# Nanobody design against a CBS domain-containing protein

The target is a CBS domain-containing protein from Pseudomonadota.

Target sequence: MHRINEIMSRDVVHVAPSDSIRHAAELMARFDVGALPVCRDIRLIGMITDRDIAVRAVSAGKTPDTKVHEVASGPIEWCFDDDQIDDVQTFMADAQLRRMPVVDHDKRLVGMLSIGDLATRTDGPSRDEVANTLESVSQPRRS

Starting nanobody (both chains are numbered sequentially): EVQLVESGGGLVQAGGSLRLSCVASGIDISKRTMAWYRQPPGNERDWVATISLWSTFYADSVKGRFTVSRDNAKNTLYLQMNSLEPEDTATYYCWDFYDDIWGQGTLVTVSS

Computed backbone of the complex, before any changes:
Amino acid sequence: MHRINEIMSRDVVHVAPSDSIRHAAELMARFDVGALPVCRDIRLIGMITDRDIAVRAVSAGKTPDTKVHEVASGPIEWCFDDDQIDDVQTFMADAQLRRMPVVDHDKRLVGMLSIGDLATRTDGPSRDEVANTLESVSQPRRS
Amino acid sequence: EVQLVESGGGLVQAGGSLRLSCVASGIDISKRTMAWYRQPPGNERDWVATISLWSTFYADSVKGRFTVSRDNAKNTLYLQMNSLEPEDTATYYCWDFYDDIWGQGTLVTVSS
């Protein structure tokens, strides 16, 4: 049985609640991610997604200078860096989550977990399986 | 309104046991990640134990001696502390990870 800290990405890009959604979107584009953790003093407080920006800012006529805290979704889900991979994988599948922030027991952001990290760890699935997962998650869903 | 109230602290000799309680109101602890911290005299708060929806976690210094649990019917978090050492002397706090809410703390003193 393996722990999350063995497969998580450690170079985690995050934003502050006072950052602009323009800055968040620029980081999403630069790092090719659809979601960023929101932190205050390295402690995880939320998440902001490209869907949050589209649905909660753009659709409401808000400008790119809008603050992250006005748009970010909550409550958030996280896992601990010492969680068991199987437990977290089950939760992510049930919740249809593509990415999950990883914290320590002080709620400090220490990593990021993606579906790709899980897929590589279990059977080394092909790039086609990762692409199919991406297509599946991008289809309309209730959340 | 969310409140956490710790109790069960006191003076105990080394090698002894105590069970701390944290009664919650305004939240359902069965659906929350909860933790115990302690603040030794003159020091910063240190993490002790965490109970999540599916697992429990312990600091190395207490592993095997302390057990975190909850009673959902009483909405109460517990910390069973066995084989207490003088280094365990501290004010113990419970913490709700979701709302970042602390209790008032309960003092545990372990004498030699």

All structures and binding effects here are predictions from computer-generated interfaces, not measurements.

## Design 1: F57Y

The binder's Phe57, in CDR2, lies against the target's Phe80, Asp82, Asp83 and His105. Compared with the starting sequence, F57Y produces tighter predicted binding.

Tyr57 keeps the packing against Phe80, Asp82 and His105 and forms a hydrogen bond to Asp83. The likely benefit is a new polar contact without loss of the ring. This design becomes the parent sequence.

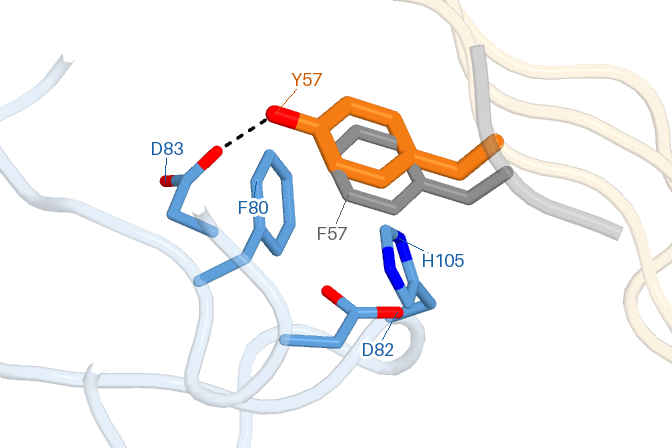
F57Y beside the target's Phe80, Asp82, Asp83 and His105, with the old side chain gray, the new one orange and target residues blue. Only one of the repeated predictions is pictured each time, with dashes for its possible hydrogen bonds; the text goes by what most predictions agree on, which may be fewer bonds.

## Design 2: F97K

In CDR3, the binder's Phe97 contacts the target's Trp78, Phe80, His105 and Lys107, and its backbone hydrogen-bonds to Lys107. F97K is predicted to strongly disfavor binding.

No reliable bound structure emerges. A positive charge probably fits poorly among aromatic rings and next to another lysine. The parent sequence keeps Phe97.

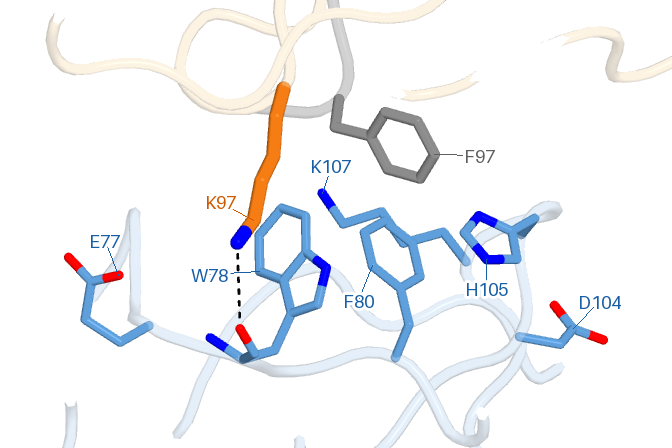
F97K with target residues including Trp78, Phe80, His105 and Lys107.

## Design 3: W54F and Y57G

Both replacements fall in CDR2. The binder's Trp54 touches the target's Asp83, Asp87 and Phe91 and hydrogen-bonds to Asp83, while Tyr57 covers the patch around target Phe80. In silico, this variant's affinity declines sharply relative to the parent sequence.

Its placement on the target is uncertain. Phenylalanine lacks tryptophan's hydrogen-bond donor and glycine has no side chain, so either could be responsible. Neither is kept.

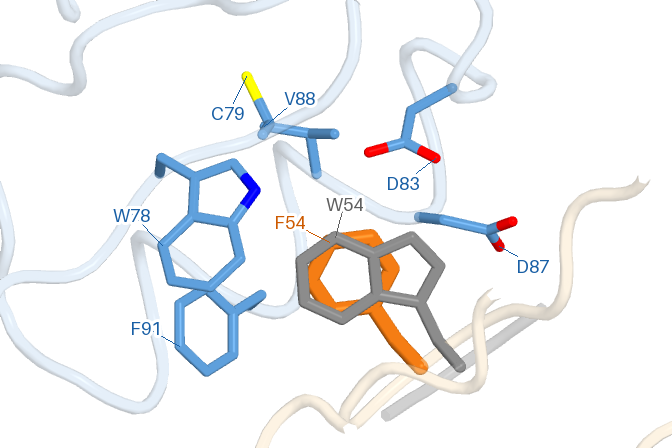
W54F with target residues including Asp83, Asp87 and Phe91.

## Design 4: S52N and F97N

The binder's Ser52, in CDR2, only grazes the target's Phe80, whereas Phe97 rests on both Trp78 and Phe80. The double variant shows greatly reduced predicted binding.

The model finds no convincing way to seat it. Losing hydrophobic surface at position 97 is a plausible cause, though S52N may contribute. The parent sequence stands.

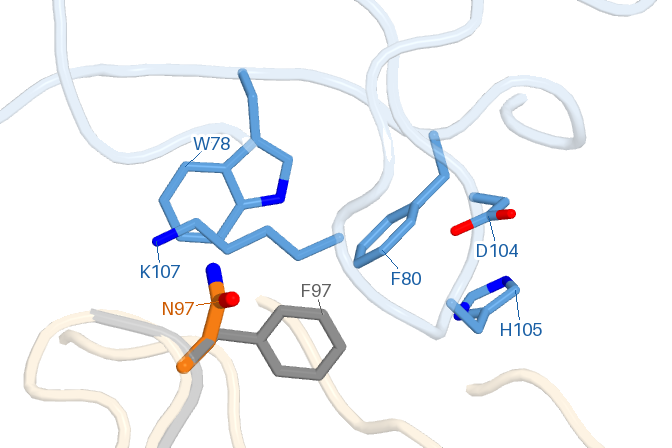
F97N, overlaid on the parent sequence's pose, with target residues including Trp78, Phe80, His105 and Lys107.

## Design 5: Y57N and Y98V

The binder's Tyr57 spans the target's Phe80, Asp82, Asp83 and His105, and Tyr98 in CDR3 leans on target Trp78. The sequence containing Y57N and Y98V is predicted to bind far more loosely.

Val98 still touches Trp78. Asn57 hydrogen-bonds to both aspartates and contacts His105, but no longer reaches Phe80. That lost packing may matter, although the two effects cannot be separated. Both replacements are dropped.

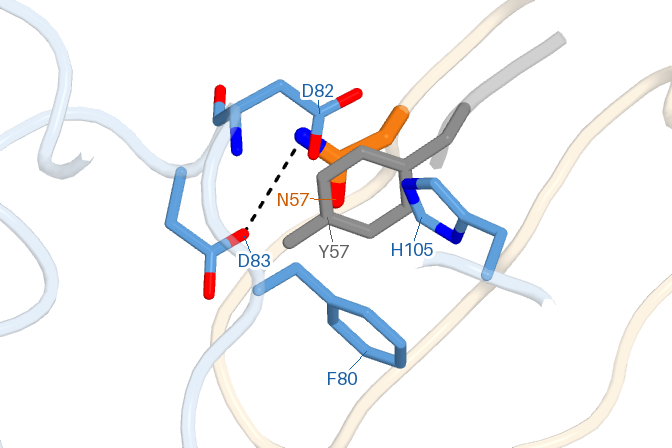
Y57N with the target's Phe80, Asp82, Asp83 and His105.

## Design 6: Y98N

The binder's Tyr98 has just one target partner, Trp78. On computed evidence, Y98N seems to help binding.

Asn98 retains that contact and gains a backbone hydrogen bond to the target's Lys107, while the neighboring Phe97 now reaches target Val103. Because the new bond comes from the backbone, the smaller side chain probably helps indirectly, by letting CDR3 settle closer. The parent sequence now carries F57Y and Y98N.

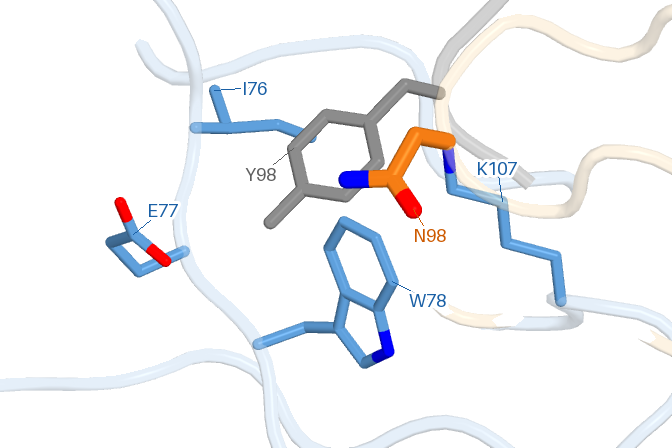
Y98N with the target's Ile76, Glu77, Trp78 and Lys107.

## Design 7: Y57Q

The binder's Tyr57 presses against the target's Phe80, Asp82, Asp83 and His105, hydrogen-bonding to Asp83. Compared with the parent sequence, Y57Q produces much looser predicted binding.

Gln57 hydrogen-bonds to both aspartates and touches His105, and the binder's Trp54 picks up target Cys79, but position 57 loses Phe80. This single replacement suggests that an extra hydrogen bond cannot make up for the ring's packing. Tyr57 stays.

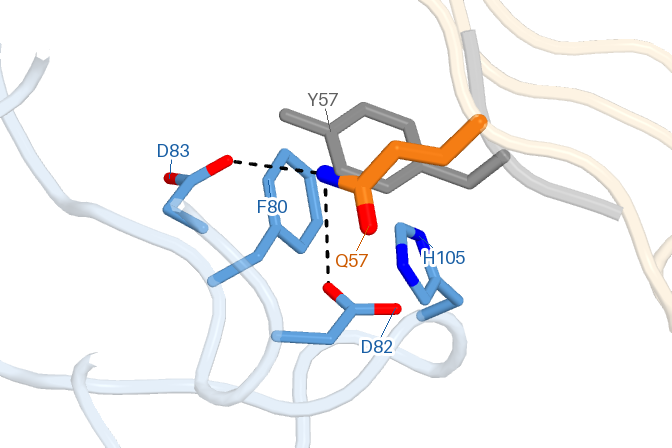
Y57Q with the target's Phe80, Asp82, Asp83 and His105.

## Design 8: T33P and Y57E

The binder's Thr33, in CDR1, touches the target's Phe80, and Tyr57 sits between that ring and target Asp82 and Asp83. Together, T33P and Y57E are predicted to strongly disfavor binding.

The modelled complex is too uncertain to read. Glutamate would bring negative charge toward two aspartates, and proline could distort CDR1, so both are suspects. Neither goes forward.

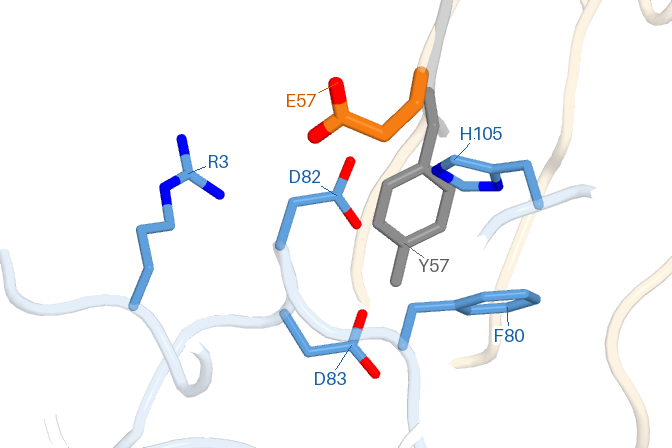
Y57E with the target's Arg3, Phe80, Asp82, Asp83 and His105.

## Design 9: W54K and Y57H

The binder's Trp54 and Tyr57 each hydrogen-bond to the target's Asp83, with Trp54 also lying against Asp87 and Phe91 and Tyr57 against Phe80, Asp82 and His105. In silico, this variant's affinity declines relative to the parent sequence.

His57 keeps all of tyrosine's packing partners and hydrogen-bonds to Asp82 and Asp83. Lys54 retains Phe91 and bonds to the target's Trp78 backbone, but leaves Asp83 and Asp87. The binder's Ser55 gains a hydrogen bond to Asp83. Keeping a ring at 57 may limit the damage, though neither replacement is tested alone. The parent sequence is retained.

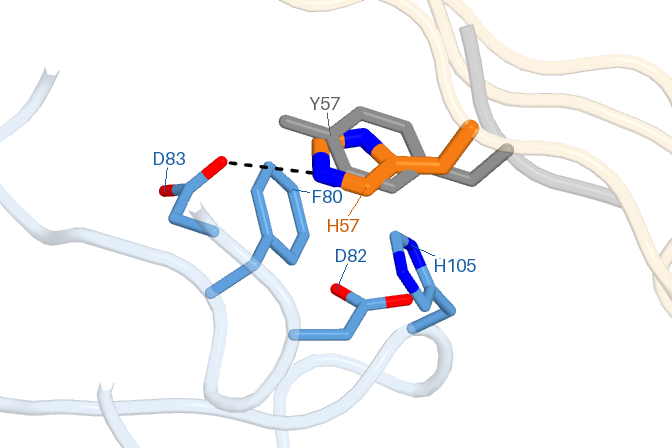
Y57H with the target's Phe80, Asp82, Asp83 and His105.

## Design 10: T33D

In the parent sequence, Thr33 rests against the target's Phe80. The T33D variant shows greatly reduced predicted binding.

Asp33 touches Phe80 and target Trp78 and even hydrogen-bonds to the latter, but the binder's Asn98 loses its backbone bond to target Lys107. Stripping water from a carboxylate beside two aromatic rings probably costs more than the new bond returns. Thr33 is kept.

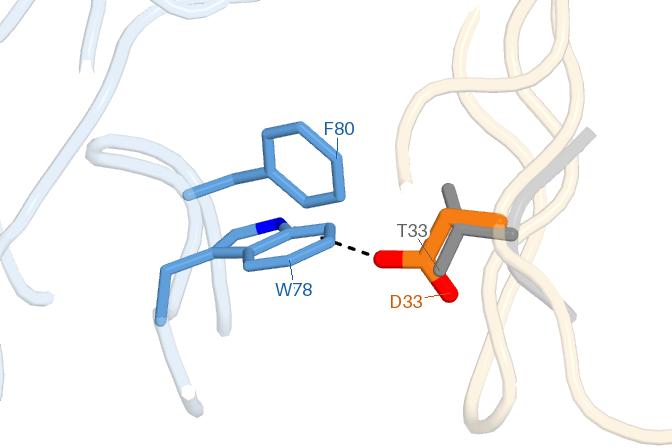
T33D with the target's Trp78 and Phe80.

## Design 11: S52R

The binder's Ser52 makes only glancing contact with the target's Phe80. The sequence containing S52R is predicted to bind about as tightly as the parent sequence.

Arg52 lies along the target's Trp78 and Phe80, hydrogen-bonds to the Trp78 backbone and forms a salt bridge with Asp83. These contacts do not explain the neutral result, although immobilizing and desolvating a long, charged side chain may offset them. Ser52 remains.

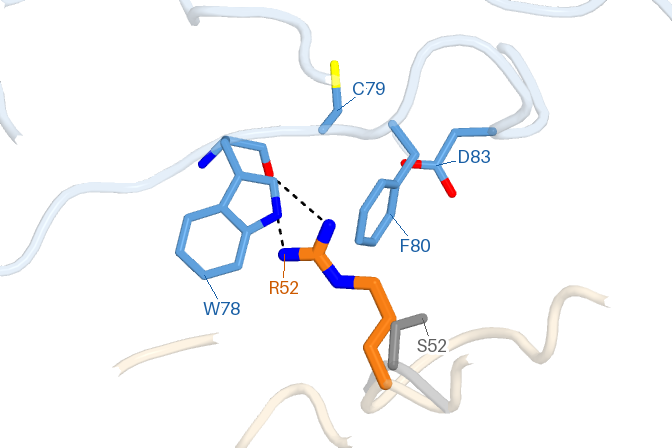
S52R with the target's Trp78, Cys79, Phe80 and Asp83.

## Design 12: Y57R

The binder's Tyr57 contacts the target's Phe80 and His105 as well as the acidic pair Asp82 and Asp83. In the calculation, Y57R seems to hurt binding badly.

Arg57 touches Asp82 and His105 and hydrogen-bonds to the Asp82 backbone, yet forms no salt bridge. It loses Phe80 and Asp83 and comes close to the target's Arg3. Lost ring packing and charge repulsion probably combine here, and the parent sequence keeps Tyr57.

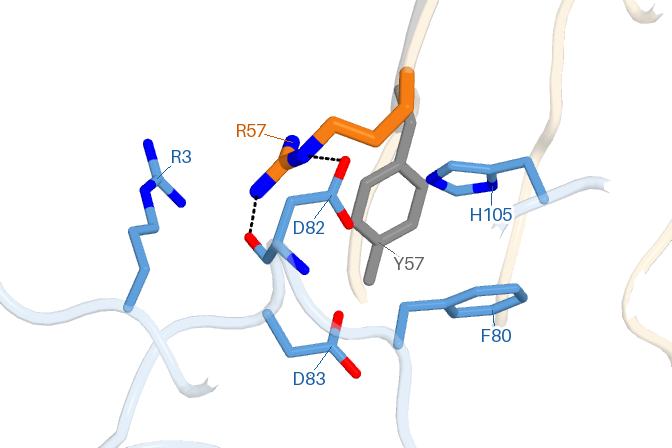
Y57R with the target's Arg3, Phe80, Asp82, Asp83 and His105.

## Design 13: F97Y

The binder's Phe97 nestles among the target's Trp78, Phe80, Val103, His105 and Lys107. Compared with the parent sequence, F97Y produces roughly equivalent predicted binding.

Tyr97 keeps its backbone bond to Lys107 and adds a hydrogen bond to the His105 backbone. However, it loses Val103, and the binder's Asn98 loses its own bond to Lys107. Gains and losses appear to cancel, and F97Y is not adopted.

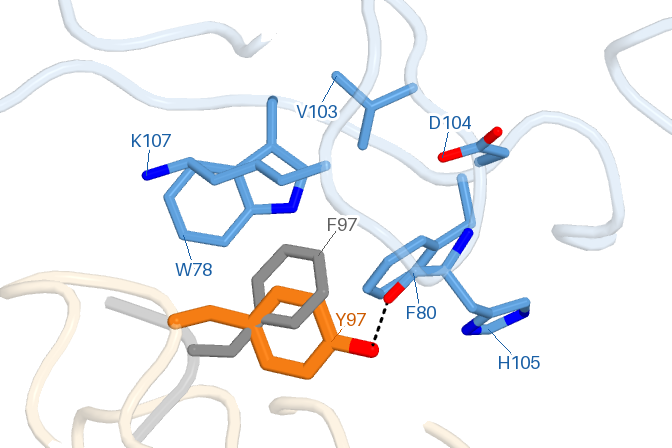
F97Y with target residues including Trp78, Phe80, Val103, His105 and Lys107.

## Design 14: D100R

The binder's Asp100, in CDR3, forms a salt bridge with the target's Arg43. D100R is predicted to strongly disfavor binding.

Arg100 touches target Ile45 instead. Elsewhere, the binder's Tyr57 loses its packing against Asp83, Phe97 loses Val103, and Asn98 loses its bond to Lys107. Reversing the charge removes an attraction and seems to unsettle the wider interface. Asp100 stays.

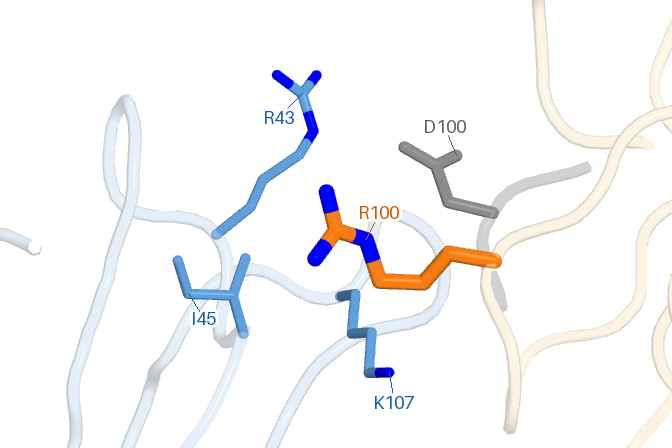
D100R with the target's Arg43, Ile45 and Lys107.

## Design 15: Y57F and F97L

The binder's Tyr57 hydrogen-bonds to the target's Asp83 beside Phe80, while Phe97 contacts target Trp78, Phe80, Val103, His105 and Lys107. In silico, this variant's affinity improves over the parent sequence.

Phe57 keeps all four packing partners but gives up the hydrogen bond. Leu97 packs only against Trp78 and Phe80 and keeps its backbone bond to Lys107, while the binder's Asn98 loses its bond to that residue. The contacts do not explain the gain. Leucine may fit the two rings more comfortably, but neither replacement can be credited alone. Both enter the parent sequence.

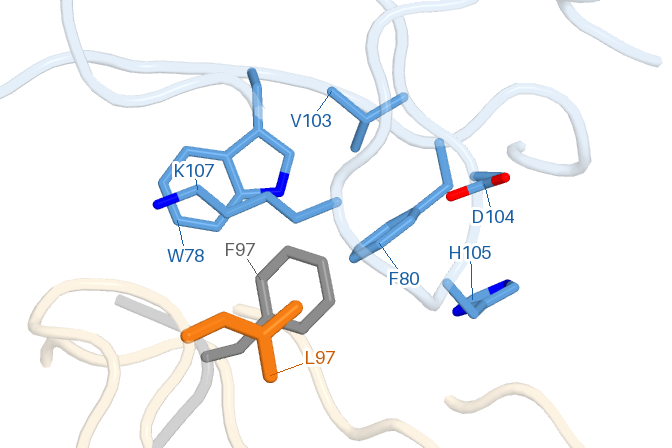
F97L with target residues including Trp78, Phe80, Val103, His105 and Lys107.

## Design 16: S55G

The binder's Ser55, in CDR2, just brushes the target's Asp83 and Asp87. The S55G variant shows greatly reduced predicted binding.

Gly55 makes no lasting target contact. In addition, the binder's Trp54 loses its hydrogen bond to Asp83 and Phe57 parts from target Phe80. Glycine probably loosens the loop that positions both rings, so a residue with little direct contact can still matter. The replacement is discarded.

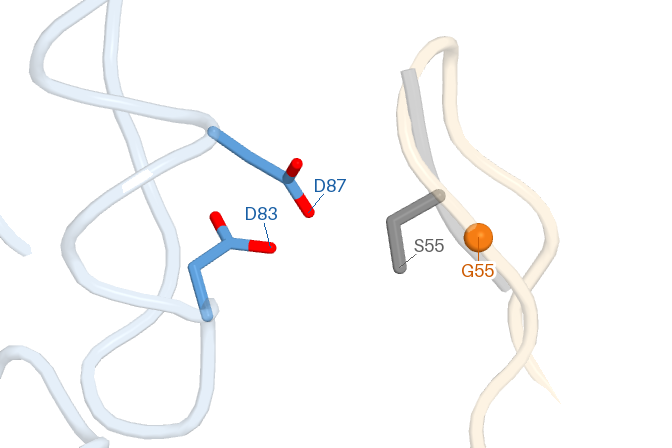
S55G with the target's Asp83 and Asp87.

## The final sequence

Design 15 is the best overall, with far better predicted binding than the start and a confidently modelled interface. Position 57 has returned to phenylalanine, leaving F97L and Y98N as the net replacements.

Final nanobody: EVQLVESGGGLVQAGGSLRLSCVASGIDISKRTMAWYRQPPGNERDWVATISLWSTFYADSVKGRFTVSRDNAKNTLYLQMNSLEPEDTATYYCWDLNDDIWGQGTLVTVSS

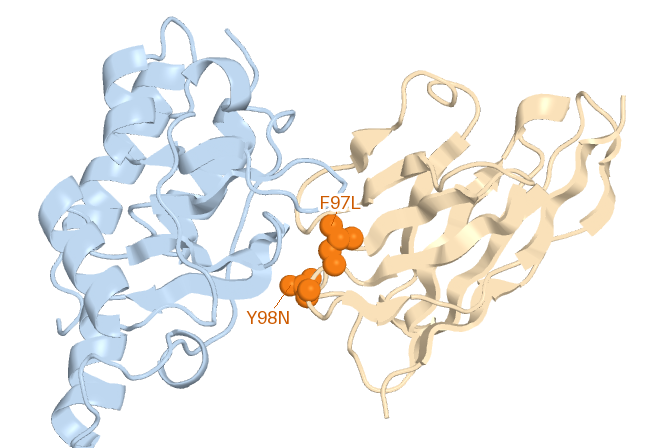
The final complex, with the target pale blue, the binder pale orange and side chains that differ from the start shown as orange spheres.

## What this target wants from a binder

The predictions favor uncharged packing around the target's Trp78 and Phe80. Binder position 57 does best with phenylalanine or tyrosine, and position 97 with leucine or an aromatic ring. Threonine suits position 33, and asparagine is favored over tyrosine at 98.

Around this core, the models support keeping binder Trp54 against the target's Asp83, Asp87 and Phe91, Ser55 in the same loop, and acidic Asp100 for its pairing with target Arg43. The binder's Tyr37, Trp47, Thr50 and Trp95 contact the target's His105 or Asp106, though no design tests them.

The predictions argue against glutamine or arginine at binder position 57, lysine at 97, aspartate at 33, glycine at 55 and arginine at 100. Extra hydrogen bonds or salt bridges are not enough in themselves, and the models favor preserving the packing and the loops that support it.